Client: The target is a nucleotidyltransferase domain-containing protein from unclassified Caldilineaceae.

Target sequence: MPFDTSVLDEAIERRSKRLEEERKRLFAQTISLLDKHSCHFGIRSAYIFGSLAQPRRFREHSDVDIAIETSRPELLTEAIGRFSSLLERDVDLVDLSVVPFADRIRREGVPWTPKSS

Starting nanobody, numbered sequentially: QVQLVESGGGSVQAGGSLRLSCAASGKLDDDYVVGWFRQAPGKEREGVAALFIKYDVTYYADSVKGRFTVSLDNAKNTVYLQMNSLKPEDTALYYCAADRSRYINLLDPSRYSYWGQGTQVTVSA

Predicted complex (target, then binder):
């Protein structure tokens, strides 16, 4: 009988599905946090980028990557701490006005804006 | 251009379930977002649930989390809203909407270009 790798293949696939479900859950949680806390932190717009925004690319130790346009940049460190605590995961929250790769984030990220009404 | 037709509305007692369907005339490729909205008499239209097809992400209003599930049947070009544990406050006219917008705060009705006619859901105590 040829060697059968089906048990290992199934375990790898199961782990991949679990991580992808976690990505989707965490994506939705991130939207909820932006909706709830944006006014307090002066966030006028945001982009979710990195592996969270890339189907099937999320890994066990991936950060949550968010870029923002903010009227209150002095609150950035506090926002990082709050979002990291609420998501129970490292959050990389960057200010679009100062990062050298802002144009790339605007092109490739998933945009969020406050509710218009 | 995409045309949307909702169906599956009706009357049910509290605790019951209904499944709404939103059939699309044009292909809902992965550049589309599909949202479910509802409007009770005298109230503003509010977002209920959305599907971000490209990212395979669903998003729900807090009032329906854990009770409602949105899904897509690609073969039938139809989006479903499964509504479980229904409450009288879920009574409303339910609309399906679609757009090529990529904004992730998907429960804002102003972001949607294509709308269905609505299907009535009535939940009695």
């Amino acid at each position: 009988m040829p060697f059968d790798t089906s048990v290992l293949d199934e375990a790898i696939e199961r782990r991949s599905k679990r991580l992808e479900e976690e990505r989707k859950r965490l994506f939705a949680q991130t939207i909820s946090l932006l909706d709830k806390h944006s006014c307090h932190f002066g966030i006028r717009s945001a982009y979710i980028f990195g592996s969270l925004a890339q189907p099937r690319r999320f890994r066990e130790h991936s950060d949550v990557d968010i870029a923002i346009e903010t009227s209150r940049p002095e609150l950035l460190t506090e926002a990082i701490g709050r979002f990291s605590s609420l998501l129970e995961r490292d959050v990389d929250l960057v200010d679009l006005s100062v990062v050298p790769f802002a144009d790339r984030i605007r092109r490739e990220g998933v945009p969020w804006t406050p509710k218009s009404s | 251009q995409v045309q949307l037709v909702e169906s599956g509305g009706g009357s049910v007692q509290a605790g019951g379930s209904l499944r709404l369907s939103c059939a699309a005339s044009g292909k809902l490729d992965d550049d589309y977002v599909v949202g479910w909205f509802r409007q009770a008499p005298g109230k503003e239209r509010e977002g209920v649930a959305a599907l971000f097809i490209k990212y395979d992400v669903t998003y729900y209003a807090d009032s329906v989390k854990g009770r409602f599930t949105v899904s897509l049947d690609n073969a039938k070009n139809t989006v479903y809203l499964q509504m479980n544990s229904l409450k009288p406050e879920d009574t409303a006219l339910y609309y399906c909407a679609a757009d090529r917008s990529r904004y992730i705060n998907l429960l804002d009705p102003s972001r949607y270009s294509y709308w269905g006619q609505g299907t009535q859901v009535t939940v009695s105590a």

Consultant: Structures and binding effects alike are predictions from modelled interfaces, not measurements.

Client: The starting design is our baseline. Does Y55->R, in the binder's CDR2, weaken binding?

Consultant: The baseline has no reliable pose, so Y55's partners are unknown. But yes, predicted binding weakens. The arginine variant has no reliable pose either, leaving the cause unclear.

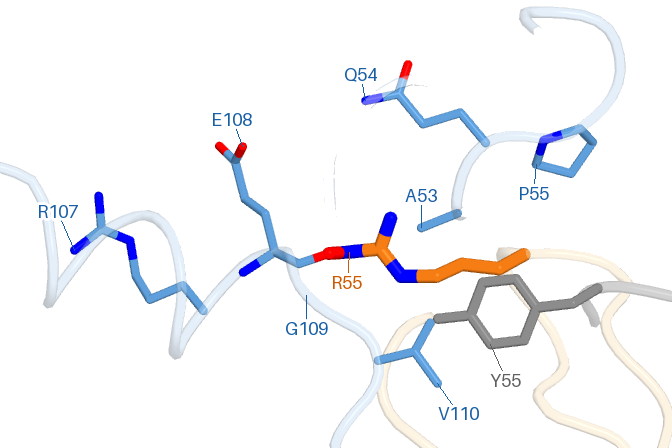
Y55->R near target A53, P55 and V110, with the old side chain gray, the new one orange and target residues blue. Dashes in these pictures mark polar contacts in a single prediction; the discussion ignores those that don't recur across predictions.

Client: Assume F52->V + T58->M, both in CDR2, are introduced. Is binding predicted to drop?

Consultant: Yes, it is. With no trustworthy placement before or after, contacts cannot say why.

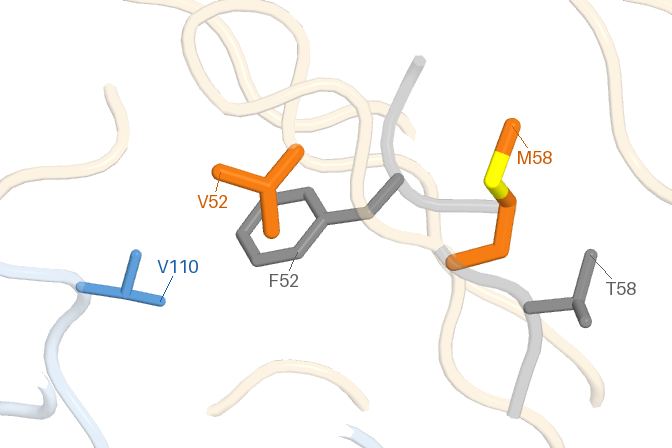
F52->V + T58->M near target V110.

Client: After Y103->M in CDR3, does binding go down?

Consultant: Yes, it goes down in the prediction. Neither the aromatic ring nor the flexible methionine has contacts we can rely on.

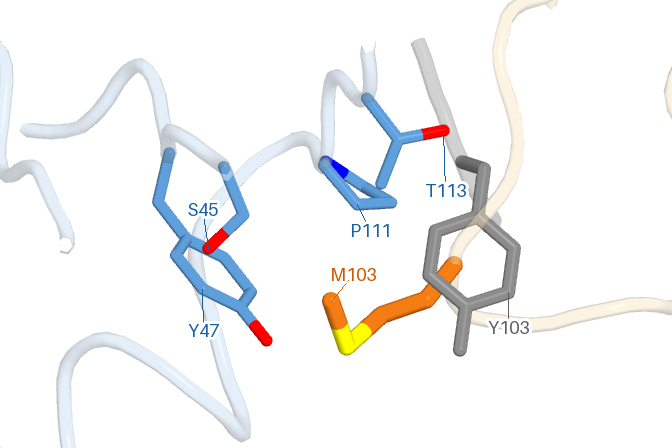
Y103->M near target Y47, P111 and T113, with the old binder laid onto the new pose.

Client: D56->T + Y59->F in CDR2: good idea or bad idea for binding?

Consultant: Bad idea, as modelled; binding drops. A charge and a hydroxyl go together, but the pose stays uncertain, so neither can be blamed.

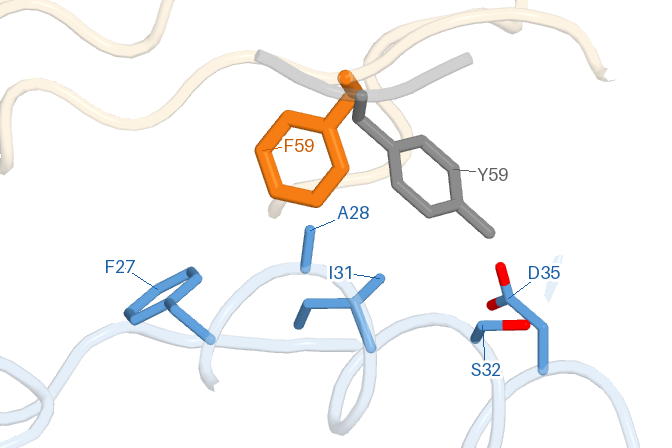
Y59->F near target A28, I31, S32 and D35.

Client: Is Y55->F + Y59->R neutral for binding?

Consultant: No, it is predicted to be detrimental, again without a dependable pose to explain it. The starting design remains the baseline.

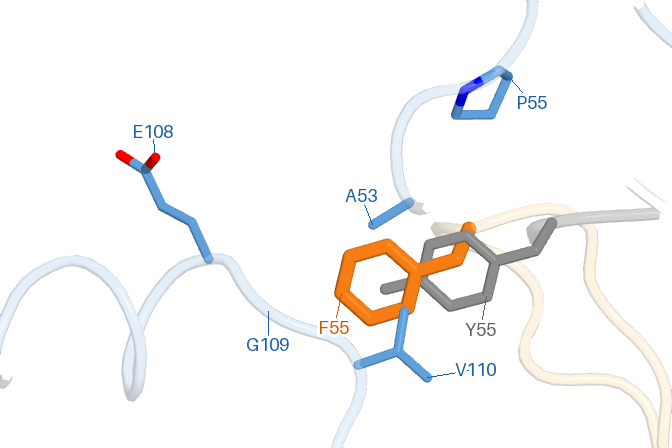
Y55->F near target A53, P55 and V110.

Client: Does F52->L + D99->E, in CDR2 and CDR3, weaken binding?

Consultant: No, it strengthens predicted binding, and both edits enter the baseline. A credible pose emerges, with binder L52 against target F27 and E99 making no consistent contact. Leucine may fit that aromatic ring better than phenylalanine does, though E99 could help by shaping its loop.

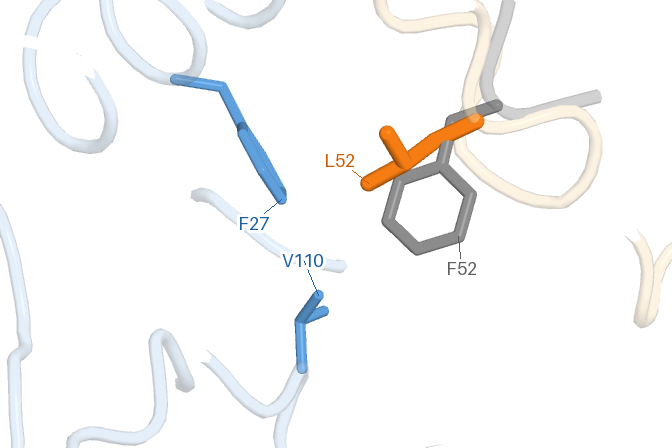
F52->L near target F27 and V110.

Client: Binder R111, in CDR3, hydrogen-bonds to target T113 and the backbone of P114. Assume R111->W is introduced. Is binding predicted to drop?

Consultant: Yes, sharply, and the pose becomes unreliable. A rigid indole probably cannot replace a long, flexible hydrogen-bond donor beside this target loop.

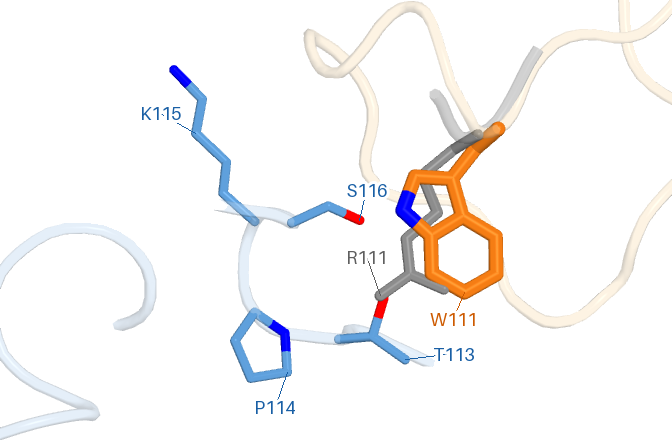
R111->W near target T113 through S116.

Client: Binder N105, in CDR3, hydrogen-bonds to target T113's backbone and rests against K115. After N105->S, does binding go down?

Consultant: No, predicted binding goes up, and S105 joins the baseline. Serine keeps the hydrogen bond but loses K115, while binder Y103 stops packing against target T113. The contacts don't explain the gain; perhaps a smaller polar residue simply fits more easily.

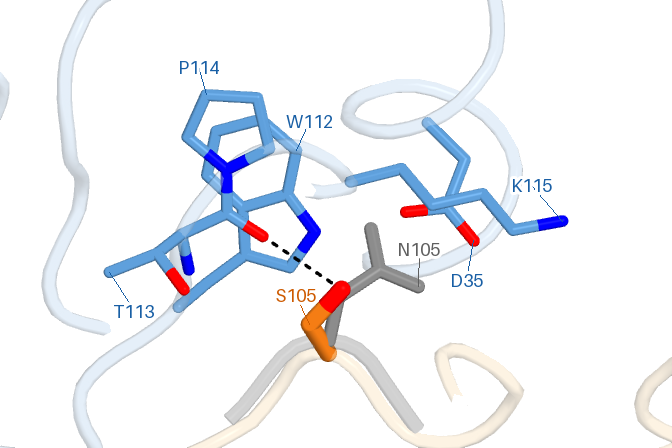
N105->S near target T113, P114 and K115.

Client: Binder V57 lies against target K24 and F27, and binder I104 forms a backbone-to-backbone hydrogen bond with target T113. V57->I + I104->V: good idea or bad idea?

Consultant: Bad idea; predicted binding falls steeply and no clear pose survives. An extra carbon at 57 might crowd the target helix, or one fewer at 104 might loosen CDR3. The pair doesn't tell us which.

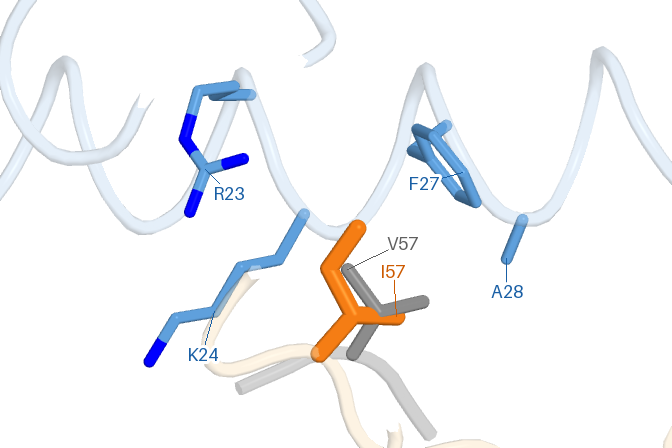
V57->I near target R23, K24, F27 and A28.

Client: Binder Y55 touches target A53 and V110, and its backbone hydrogen-bonds to R23. Binder D108, in CDR3, lies against target K115 and hydrogen-bonds to S116. Is Y55->R + D108->K neutral?

Consultant: No, it is strongly detrimental in the model, and the pose is lost. Arginine brings charge to a largely nonpolar patch, and lysine puts a positive charge beside target K115. Either could hurt.

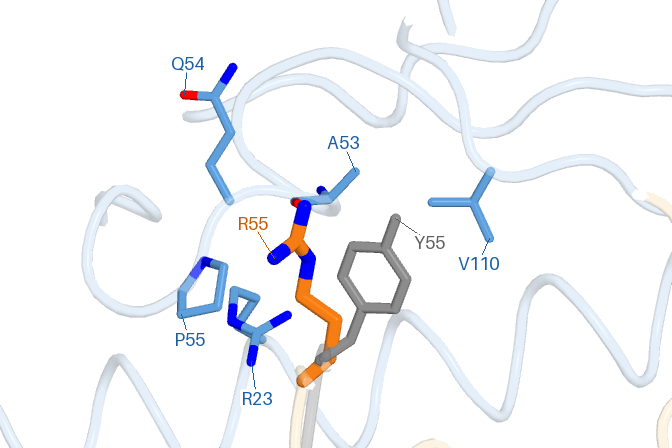
Y55->R near target R23, A53, P55 and V110, with the variant laid onto the earlier design's pose.

Client: Binder Y55 has those same contacts, and binder S110, in CDR3, hydrogen-bonds to target S116. Does Y55->L + S110->Y weaken binding?

Consultant: No, it greatly strengthens predicted binding, and both edits pass into the baseline. Binder L55 keeps the old contacts and adds target F27 and P55. Binder Y110 packs against S116 in place of the hydrogen bond. Leucine plausibly nestles better into the nonpolar patch, but the credit belongs to the pair.

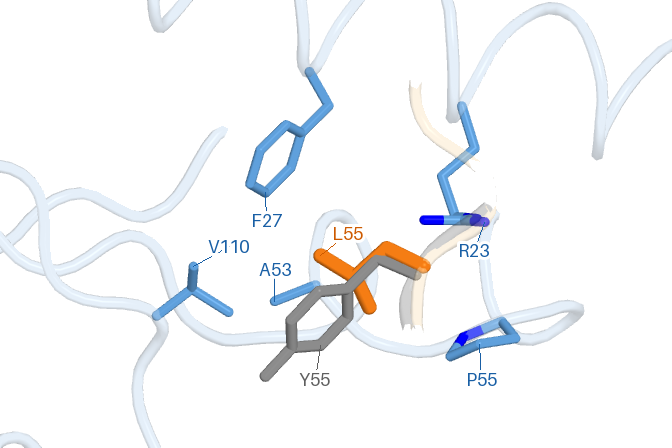
Y55->L near target R23, F27, A53, P55 and V110.

Client: Binder S105 now only grazes target T113, P114 and K115, and binder P109 has no stable contact. Assume S105->E + P109->A are introduced. Is binding predicted to drop?

Consultant: Yes, by a lot, with no dependable pose left. Glutamate may be too large for a site where serine outdoes asparagine, or losing proline may slacken CDR3.

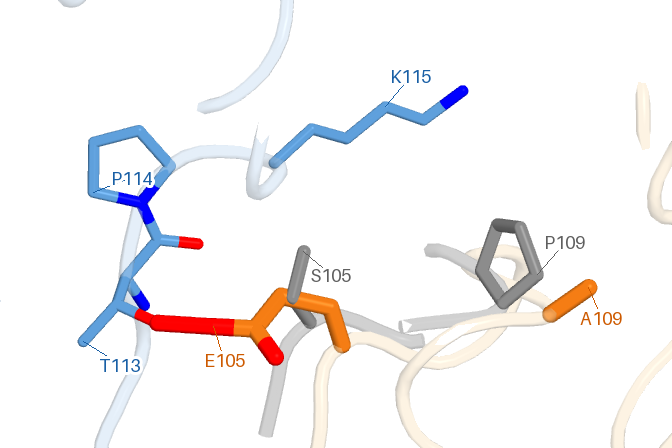
S105->E + P109->A near target T113, P114 and K115.

Client: Binder R111 now just brushes target T113, P114 and S116. After R111->K, does binding go down?

Consultant: No, it is expected to stay about level, so the baseline keeps arginine. Lysine hydrogen-bonds to target S116. Unlike tryptophan, it stays flexible and positive, which may be all this position needs.

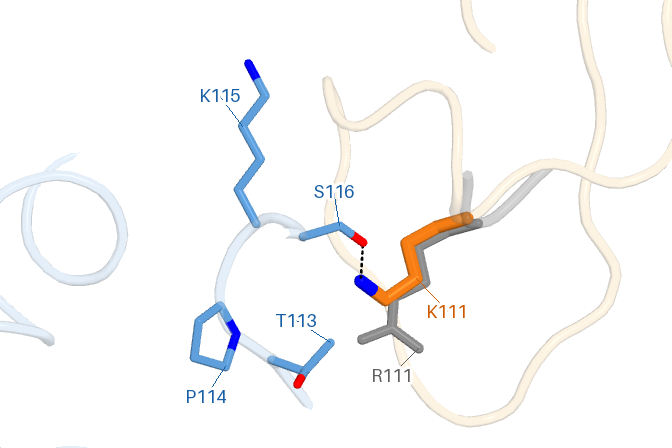
R111->K near target T113 through S116.

Client: Binder L106, in CDR3, makes only slight contact with target I31. L106->P: good idea or bad idea?

Consultant: Bad idea; computed binding drops heavily. Proline does pack against I31, but binder L55 loses target P55. Proline restricts the backbone and removes an amide hydrogen, so it may distort CDR3 and shift the wider interface.

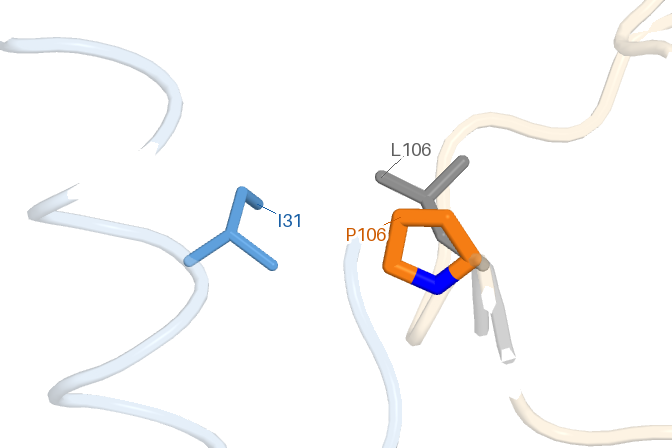
L106->P near target I31.

Client: Binder L52 and L55 both lean on target F27, and L55 also meets R23, A53, P55 and V110. Is L52->G + L55->F neutral?

Consultant: No, it is predicted to be very detrimental, and the pose becomes uncertain. Glycine removes a side chain that covers F27, while phenylalanine may fit the patch poorly. Their effects can't be separated.

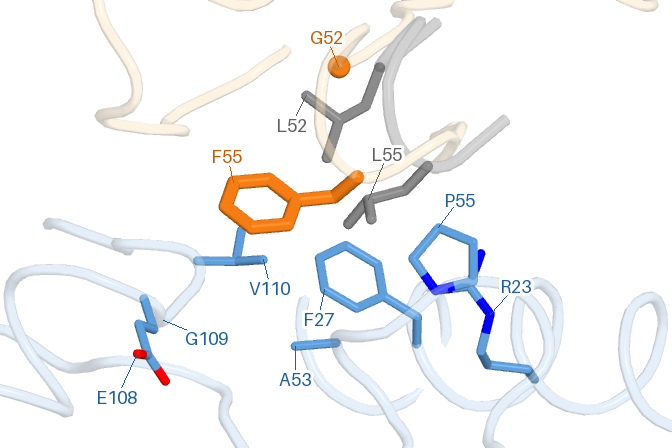
L52->G + L55->F near target F27, A53, P55 and V110.

Client: Binder R102, in CDR3, scarcely reaches target P111. Does R102->H weaken binding?

Consultant: No, predicted binding looks unaffected, and the baseline stands. Histidine makes no lasting contact, suggesting this position contributes little.

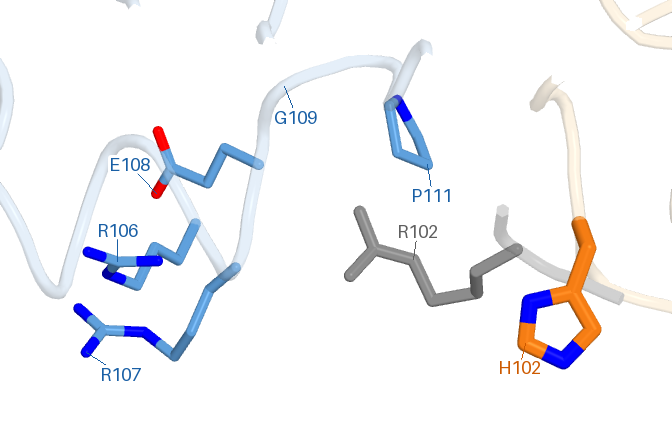
R102->H near target R107, E108, G109 and P111.

Client: Binder I104 still pairs its backbone with target T113. Assume I104->L is introduced. Is binding predicted to drop?

Consultant: No, it is predicted to stay roughly level, and the baseline keeps isoleucine. Leucine retains that bond and adds packing and a backbone hydrogen bond with target P111. The extra contacts bring no clear gain, perhaps because either isomer already supports the pairing with T113.

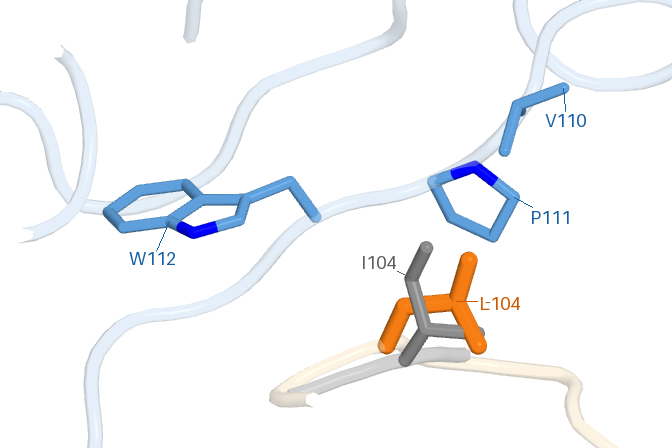
I104->L near target V110, P111 and W112.

Client: Which design comes out best?

Consultant: The baseline carrying F52->L + Y55->L + D99->E + N105->S + S110->Y. It has a confident modelled interface and is predicted to bind far better than the start.

Final sequence: QVQLVESGGGSVQAGGSLRLSCAASGKLDDDYVVGWFRQAPGKEREGVAALLIKLDVTYYADSVKGRFTVSLDNAKNTVYLQMNSLKPEDTALYYCAAERSRYISLLDPYRYSYWGQGTQVTVSA

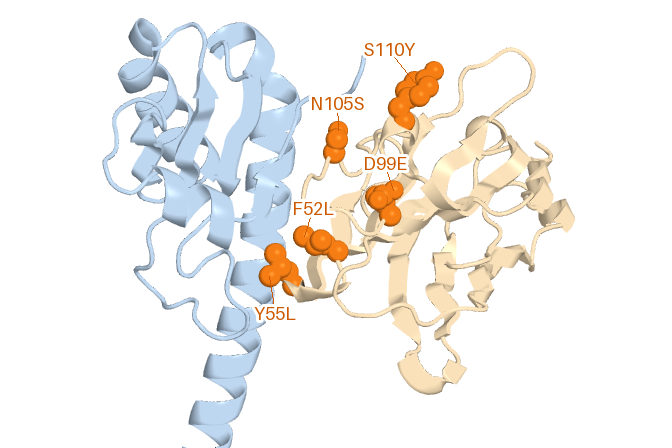
The final complex, with the target pale blue, the binder pale orange and side chains that differ from the start as orange spheres.

Client: What does this target want from a binder?

Consultant: The predictions favor aliphatic CDR2 side chains around target F27: leucine at 52, valine at 57, and leucine at 55, which also reaches target A53, P55 and V110. Polar contacts flank them. Binder D56 and framework D62 form salt bridges with target K24 and K36, while binder Y59 lies along target A28, I31 and S32 and hydrogen-bonds to D35. Most of these preferences rest on paired edits or modelled contacts alone.

CDR3 holds the target's C-terminal stretch. Binder Y103 packs on target P111, and isoleucine or leucine at 104 pairs its backbone with T113. Binder D108 meets target K115 and S116, and binder Y110 covers S116. The predictions also favor a small polar residue at 105 and a flexible positive one at 111.

They argue against arginine at 55, proline at 106 and tryptophan at 111. Less certainly, since these come paired with other edits, they discourage glycine at 52, phenylalanine at 55, glutamate at 105 and lysine at 108.